The binder covers a patch of a Pseudomonas tyrosine-type recombinase/integrase where short stretches of helix meet several loops. Arginine, lysine and histidine side chains share this surface with exposed backbone and a hydrophobic area of methionine and leucine.

Target sequence: MLPRIRLADRRNHAALPWQQLPSFMAALKASTDLSSIAVELTVLCALRTSEVISGSWGEIDLKDEIWTIPASRMKAGRQHRVPLSKAALETLRRLKAESNGELLFPGRTAGRPLSNMAMLQKIRGMDEISLKNDGPGWRNEAGEAITMHGFRSSFRDWAAETTHFANIVSEMALAHKISNATEAAYRRGDLLEKRKQLMEAWACFALSGCKST

The starting design is a helical minibinder of 75 residues: MDDDLDDIFDDLDEEAIEEFIKIVYLYLKRISDGGDPYYLRQASDSFDDYMDRYGIDDEDFELLFNNAERKVRNQ

Modelled complex:
């Protein structure tokens, strides 16, 4: 019998300082395994790991460049439309070319996606390699090893500190609730188009440390 | 430090916390021993099973993992 199941107190995730994101993405993209691709898409789309690893091709519209995540898979319980940056689309097209099933990220067991540990294991491995090579690791300012969830804070901080996008655009990209007064000031289509611009700027920033030559 | 781990685990009893720390310990040992894919997959299955049994979502799992790892490494 499980005597206690309530988690009453939660703490903030260790987030990579957004200034280090280009270096992190350059290190990540040295690998081509499914876990590395899953980490990349999670960062580029500002999603939660469970939203990515359980994703299916039926959710992806490559023509309209939208990933529609049904309400049943969102923490907030609302459908989430994710405008896809050029980099995210490129990665999804490459992934689809090698796909044999419905899951974006199939695991080792038929019909199951990657483990919930897969992305965390990937970034922990990157942290260990950096430290072994006398590097700083992939850590927050307090020296704590980063989490996948923390990249959503990295995104929010970057958007607030370096862009002119209104805060509502970032909050909607993170699938957060928006006040009725703020929602009334925007048309839904304007926010989706502005969110596409924001996510494109994010992808360009995140990949700015990757070689183009 | 130990107080932080206990706070995060308020909804888990001592046995559940000890089980999680043991899974993390074995995972880290397998990494140290060269990272044999077979044993790493077993550890991933153990984490997924733990999350299902205790109703732990992905973001809470990462907090638990980091705190347990810190405890194991600091012994």
């Amino acid at each position: 019998m499980l005597p206690r199941i309530r988690l009453a107190d939660r703490r903030n995730h260790a987030a990579l300082p957004w200034q280090q994101l280009p270096s992190f993405m350059a290190a990540l993209k040295a690998s081509t395994d499914l876990s590395s691709i899953a980490v990349e898409l999670t960062v580029l789309c500002a999603l939660r790991t469970s939203e990515v690893i359980s994703g299916s091709w039926g959710e992806i519209d490559l023509k309209d460049e939208i990933w529609t995540i049904p309400a049943s898979r969102m923490k907030a319980g609302r459908q989430h439309r994710v405008p896809l940056s050029k980099a995210a689309l490129e990665t999804l097209r490459r992934l689809k070319a090698e796909s044999n099933g419905e899951l974006l990220f199939p695991g080792r067991t038929a019909g199951r996606p990657l483990s919930n540990m897969a992305m965390l294991q990937k970034i922990r491995g990157m942290d260990e390699i950096s430290l072994k090579n006398d590097g700083p690791g992939w850590r927050n300012e307090a020296g704590e090893a980063i989490t996948m969830h923390g990249f959503r804070s990295s995104f929010r901080d970057w958007a607030a500190e370096t862009t002119h996008f209104a805060n509502i655009v970032s909050e909607m990209a993170l699938a957060h609730k928006i006040s009725n007064a703020t929602e009334a000031a925007y048309r839904r289509g304007d926010l989706l188009e502005k969110r596409k611009q924001l996510m494109e700027a994010w992808a360009c920033f995140a990949l700015s440390g990757c070689k183009s030559t | 430090m130990d107080d932080d781990l206990d706070d995060i685990f308020d909804d888990l009893d001592e046995e559940a916390i000890e089980e999680f720390i043991k899974i993390v310990y074995l995972y880290l040992k397998r990494i140290s021993d060269g990272g044999d894919p077979y044993y790493l997959r077993q550890a991933s299955d153990s984490f997924d099973d733990y999350m299902d049994r205790y109703g732990i979502d992905d973001e809470d799992f990462e907090l638990l993992f980091n705190n347990a790892e810190r405890k194991v490494r600091n012994q």

All structures and binding effects described here are predicted by a model, not measured in experiments. Each variant makes substitutions in the binder and is compared with the current lead, initially the starting design.

## Variant 1

What does F47Y+Y54W do to the starting design?

It is predicted to impair binding severely. In binder helix 3, Phe47 rests against target Met117, and tyrosine also reaches target Asn116. The pose shifts, and binder Asp48 loses a hydrogen bond to that asparagine. Position 54 has no lasting contact either way, so the added hydroxyl is the likelier cause, though it is not tested alone.

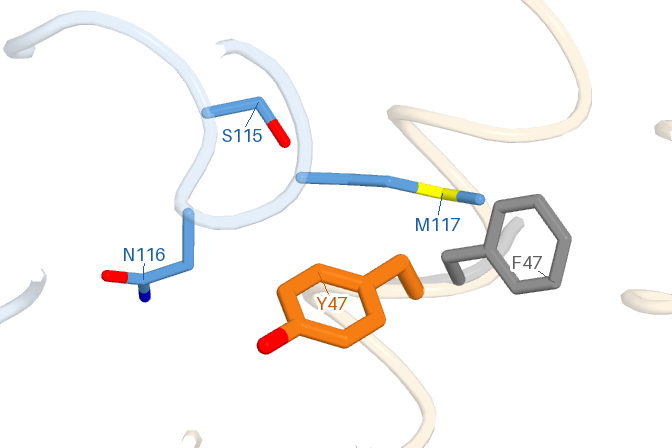
F47Y beside target Ser115, Asn116 and Met117, with the old side chain gray, the new one orange and target residues blue. The close-ups each come from a single predicted structure, whose polar contacts are dashed; the description keeps to bonds found in a majority of the models.

## Variant 2

How does L12Q+L40T+E59S+L63H fare?

It comes out behind in the prediction. Binder Glu59 forms salt bridges with target Arg48 and Lys75, which a short, neutral serine cannot keep. Binder Leu63 lies against target Arg11 and His13, whereas histidine only grazes that loop. Positions 12 and 40 make little or no contact, so the losses in helix 4 probably matter most.

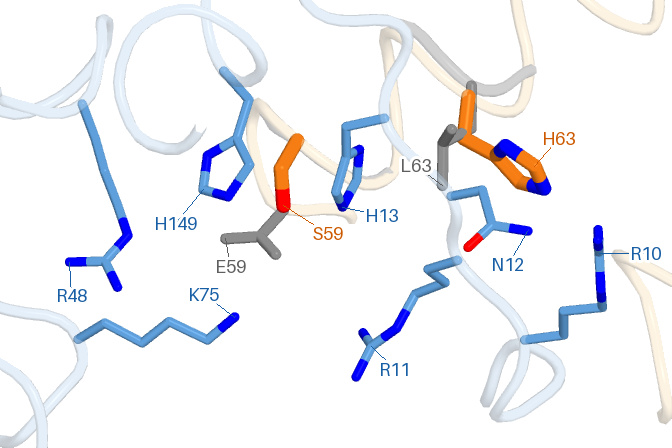
E59S and L63H near target Arg11, His13, Arg48 and Lys75.

## Variant 3

What follows from D4R+L40I?

The pair is expected to help, and this variant becomes the current lead. Binder Asp4 only brushes target Arg11; in a shifted pose, the new arginine lies against target Asn12 and hydrogen-bonds to it through its own backbone. Position 40 stays marginal, suggesting that the gain comes from engaging helix 1.

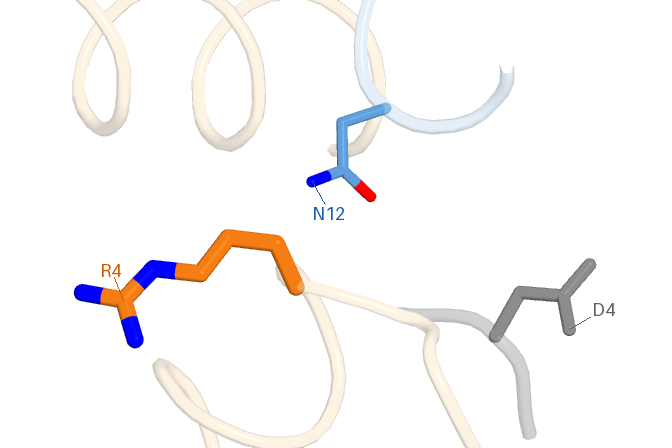
D4R beside target Asn12, with the old binder laid onto the new pose.

## Variant 4

Does R41F+D48G help or hurt?

It is expected to hurt badly. Phenylalanine at 41 keeps contact with target Arg108 and removes a like-charge pairing. Glycine at 48, however, gives up the aspartate's hydrogen bonds to target Asn116 and its contact with Ser115. That loss, perhaps with glycine's tendency to loosen helices, plausibly outweighs any electrostatic relief.

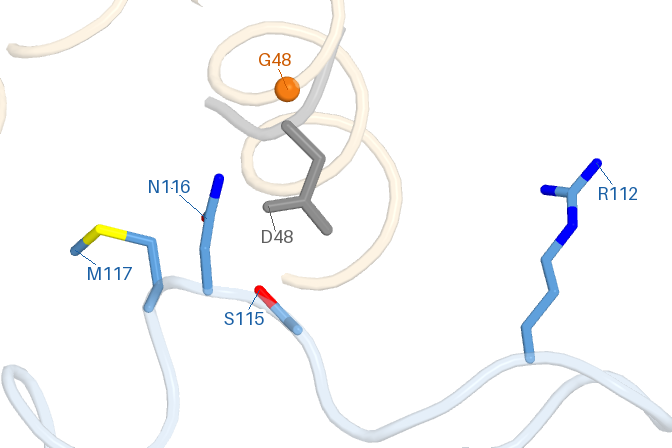
D48G near target Ser115, Asn116 and Met117.

## Variant 5

How does R41Q+F65Y compare with the current lead?

It is predicted to be neutral and is not kept. Binder Gln41 still touches target Arg108, and Tyr65 covers target Met117 and Leu120 as phenylalanine does. With packing preserved, removing the positive charge at 41 brings no evident reward.

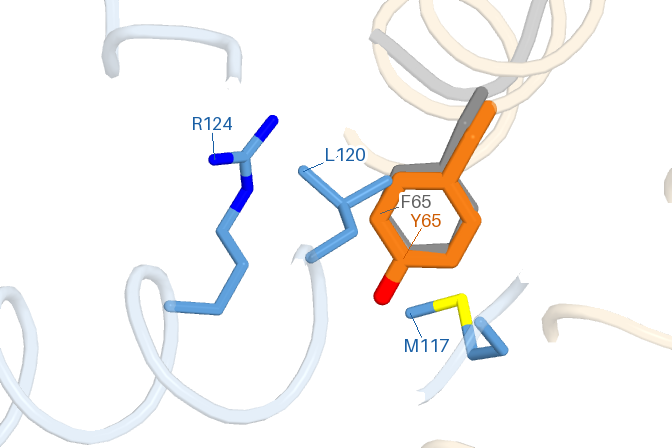
F65Y beside target Met117, Leu120 and Arg124.

## Variant 6

What is the effect of D58E+F61L?

By the model, this variant is far less likely to bind. Binder Asp58 hydrogen-bonds to the side chains and backbone of target Thr49 and Ser50; the longer glutamate loses those bonds here. Leu61 still meets target Met117, but without an aromatic face, and binder Tyr27 loses that methionine. Either substitution could contribute.

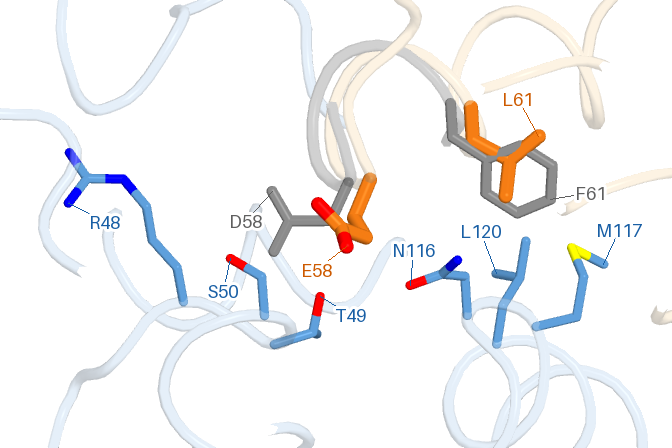
D58E and F61L near target Thr49, Ser50, Asn116 and Met117.

## Variant 7

Where does F47L+E69Q land?

It falls far behind in the prediction. Binder Leu47 retains contact with target Met117 using a smaller side chain, while Gln69 reduces a salt bridge with target Arg124 to a hydrogen bond. Poorer packing and lost charge pairing are both plausible causes.

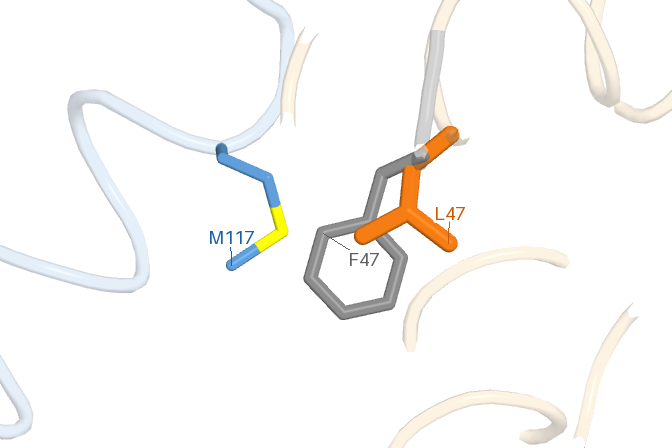
F47L beside target Met117.

## Variant 8

What happens with D58E+E59Y?

The combination is predicted to be strongly deleterious. Binder Glu58 again lacks the aspartate's hydrogen bonds. Tyr59 lies against target His13 and His149 but forfeits the salt bridges to Arg48 and Lys75. Aromatic contact apparently cannot make up for these polar losses.

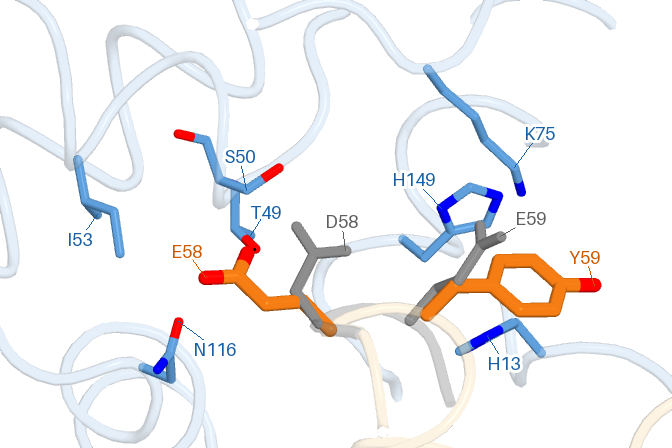
E59Y and D58E near target His13, Ser50, Lys75 and His149.

## Variant 9

How does the model treat I31V+D57Y+E59D+F61Y?

Binding is predicted to suffer greatly. Binder Tyr57 loses the aspartate's salt bridge to target Lys75, and Val31 loses a faint contact. In a shifted pose, binder Asp59 and Tyr61 hydrogen-bond to target Thr49, while binder Asp58 lets go of it. Asp59 also lacks the glutamate's salt bridges, suggesting that reach matters as well as charge.

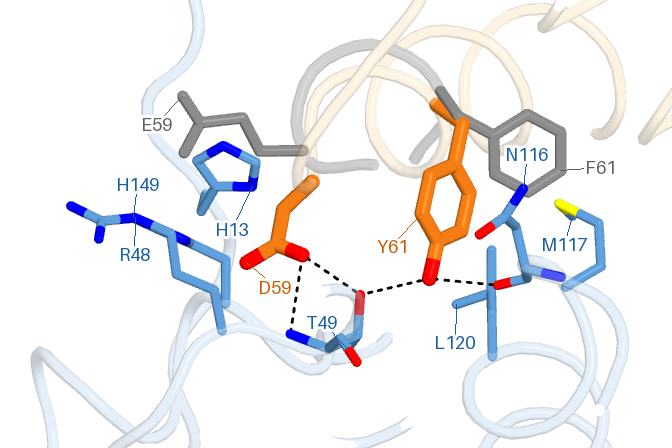
E59D and F61Y near target Arg48, Thr49, Asn116 and His149.

## Variant 10

What does S44H+D58E do?

It is predicted to improve binding and becomes the current lead. Binder Ser44 scarcely reaches the target, whereas histidine fits against target Ser115, Met117 and Ala118 and hydrogen-bonds to Gln121. Binder Glu58 keeps only a hydrogen bond to target Ser50. Filling the space at 44 probably supplies the gain, and glutamate at 58 is at least tolerable in this setting.

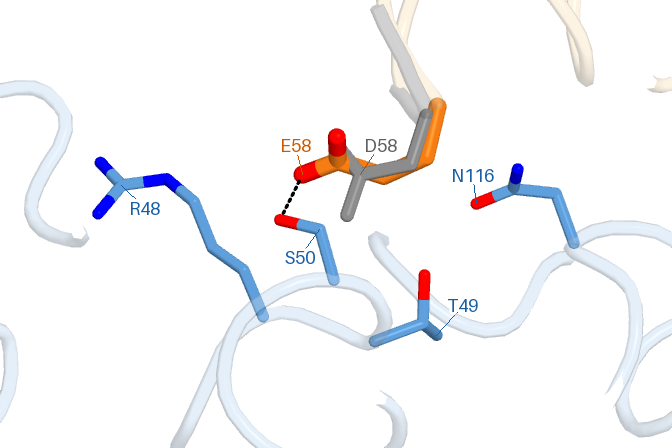
D58E near target Arg48, Thr49, Ser50 and Asn116.

## Variant 11

What comes of Y38D+F65Y?

The variant comes out level in the prediction, so the current lead stays. Binder position 38 has no stable contact before or after. Tyr65 keeps target Met117 and Leu120 but no longer touches Arg124, at no apparent net cost.

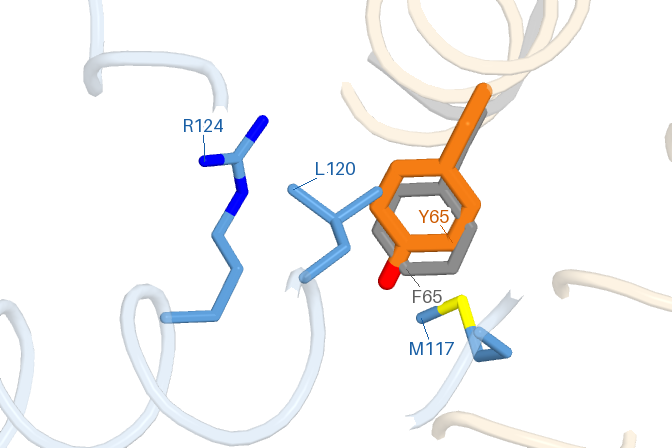
F65Y with target Met117, Leu120 and Arg124.

## Variant 12

How does F47R+E59R+F61W+E62K fare?

It is far less likely to bind, by the model, which cannot place it reliably. In the current lead, binder Glu59 pairs with target Arg48 and Lys75, and binder Glu62 hydrogen-bonds to the backbone of target Met148 and His149. Positive side chains should suit neither site. The binder's Phe47 and Phe61, against target Met117, change too, so the cause may be shared.

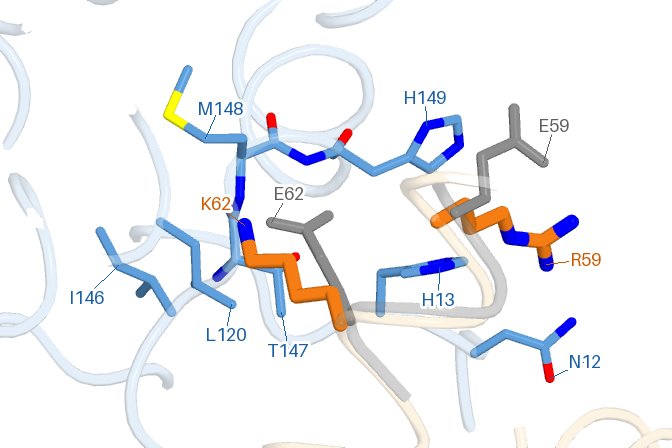
E59R and E62K laid onto the earlier pose, near target His13, Met148 and His149.

## Variant 13

Does H44R+E59Q help or hurt?

It is expected to hurt greatly, and no trustworthy pose emerges. Judging from the old contacts, glutamine removes the charge that pairs with target Arg48 and Lys75, while arginine may fit poorly in the histidine's place beside target Ala118.

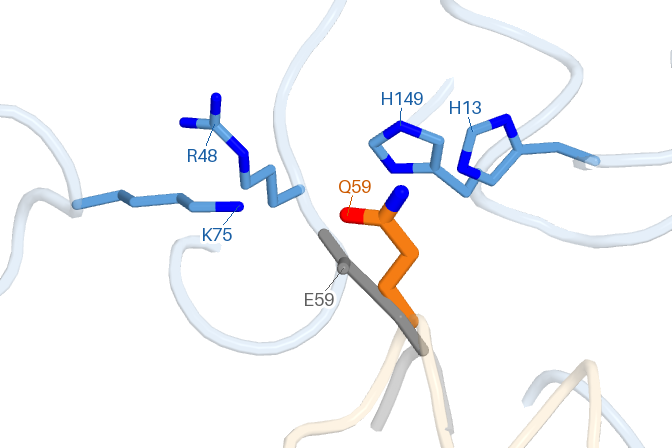
E59Q near target His13, Arg48, Lys75 and His149.

## Variant 14

What is the effect of E59R+F61W+E62V+N66D?

This set is predicted to be highly deleterious, with the binder's placement uncertain. Binder Arg59 would face positive target residues, and Val62 cannot reproduce the glutamate's hydrogen bonds to the target backbone. The roles of a larger ring at 61 and of an acid replacing binder Asn66, which hydrogen-bonds to target Arg124, remain unresolved.

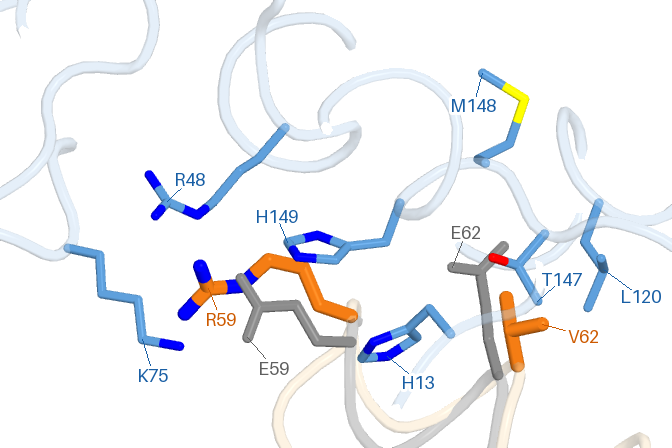
E59R and E62V laid onto the earlier pose, near target Arg48, Lys75, Met148 and His149.

## Variant 15

Where does R41E+F47I+E62K+L63V land?

It trails far behind in the prediction, without a dependable pose, even though binder Glu59 remains. Lysine at 62 cannot accept hydrogen bonds from the target backbone, making it a likely cause. Binder Ile47 and Val63 may also fit less well against target Met117 and His13, and any attraction between binder Glu41 and target Arg108 fails to compensate.

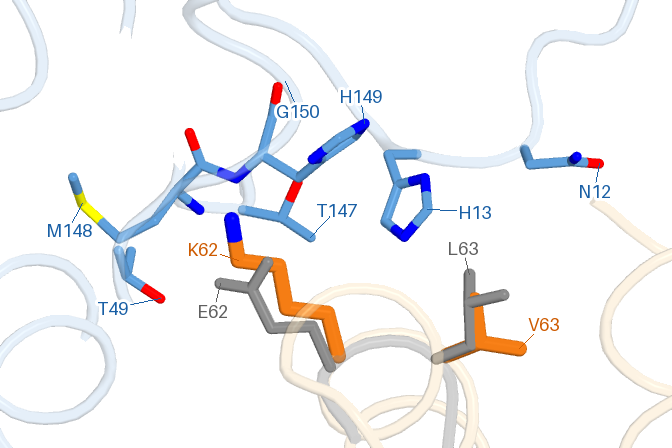
E62K and L63V laid onto the earlier pose, near target His13, Thr147, Met148 and His149.

## Variant 16

What happens with D10N+Y38D+F65Y+N66L?

The variant comes out ahead in the prediction and becomes the current lead. Binder Leu66 trades the asparagine's hydrogen bond to target Arg124 for packing against Arg124 and Ala145; an arginine's hydrocarbon stem can offer a nonpolar surface. Y38D+F65Y is neutral in variant 11, and position 10 makes no lasting contact, so N66L is the likeliest contributor, though it is not isolated.

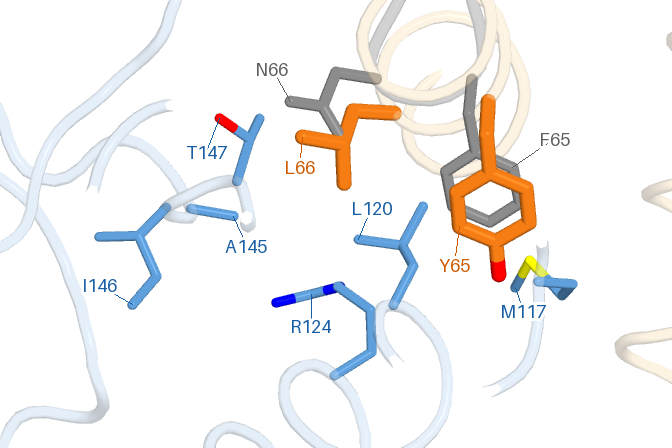
F65Y and N66L near target Met117, Leu120, Arg124 and Ala145.

## Variant 17

How does D7L+K29Q compare?

Predicted binding is about unchanged, and the substitutions are not kept. Neither binder position, in helix 1 or helix 2, holds a steady contact with the target before or after.

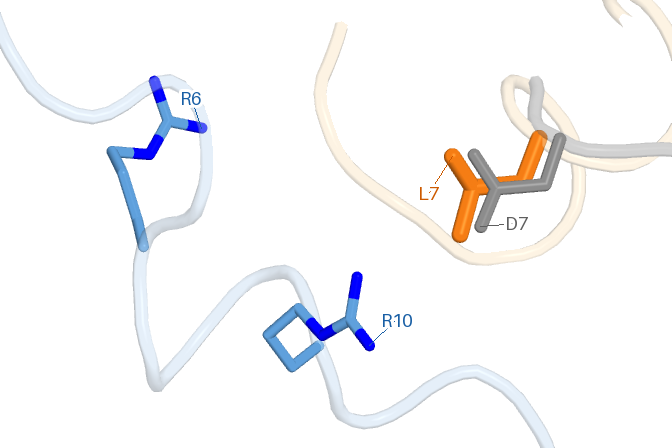
D7L near target Arg6 and Arg10.

## The design and its target

The best design is variant 16, which carries D4R+D10N+Y38D+L40I+S44H+D58E+F65Y+N66L. By the model, it is far more likely to bind than the starting design, and its interface is predicted with confidence.

Final sequence: MDDRLDDIFNDLDEEAIEEFIKIVYLYLKRISDGGDPDYIRQAHDSFDDYMDRYGIDEEDFELLYLNAERKVRNQ

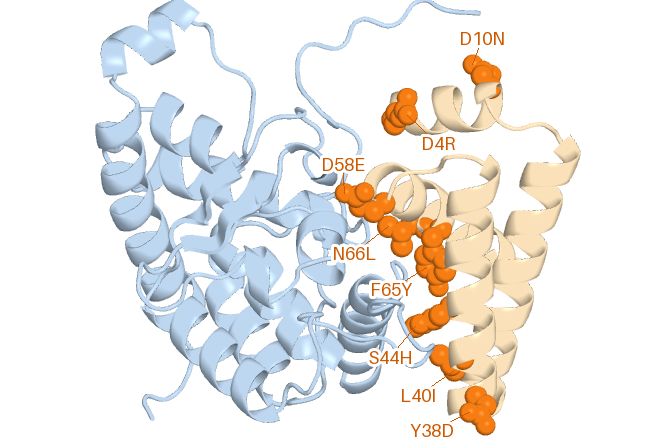
The final complex, with the target pale blue, the binder pale orange and side chains that differ from the start as orange spheres.

The predictions favor a binder whose helices 3 and 4 place acids precisely. Binder Glu59 reaches target Arg48 and Lys75, Glu62 meets the backbone of target Met148 and His149, Asp48 bonds to target Ser115 and Asn116, and Glu69 pairs with target Arg124. Position 58 can hydrogen-bond to target Ser50 as aspartate or, in some settings, glutamate.

Around target Met117, the favored designs keep aromatic binder residues: Tyr27, Phe47, Phe61, and phenylalanine or tyrosine at 65. Predicted gains accompany added packing, with histidine at binder position 44, leucine at 66 and arginine at 4. Because substitutions always come in groups, these individual preferences are inferences.

The predictions argue against neutralizing, shortening or reversing the charge of binder Glu59, removing the acids at 48 and 62, and replacing the phenylalanines at 47 and 61. They favor keeping those anchors while fitting neighboring side chains more closely to the target.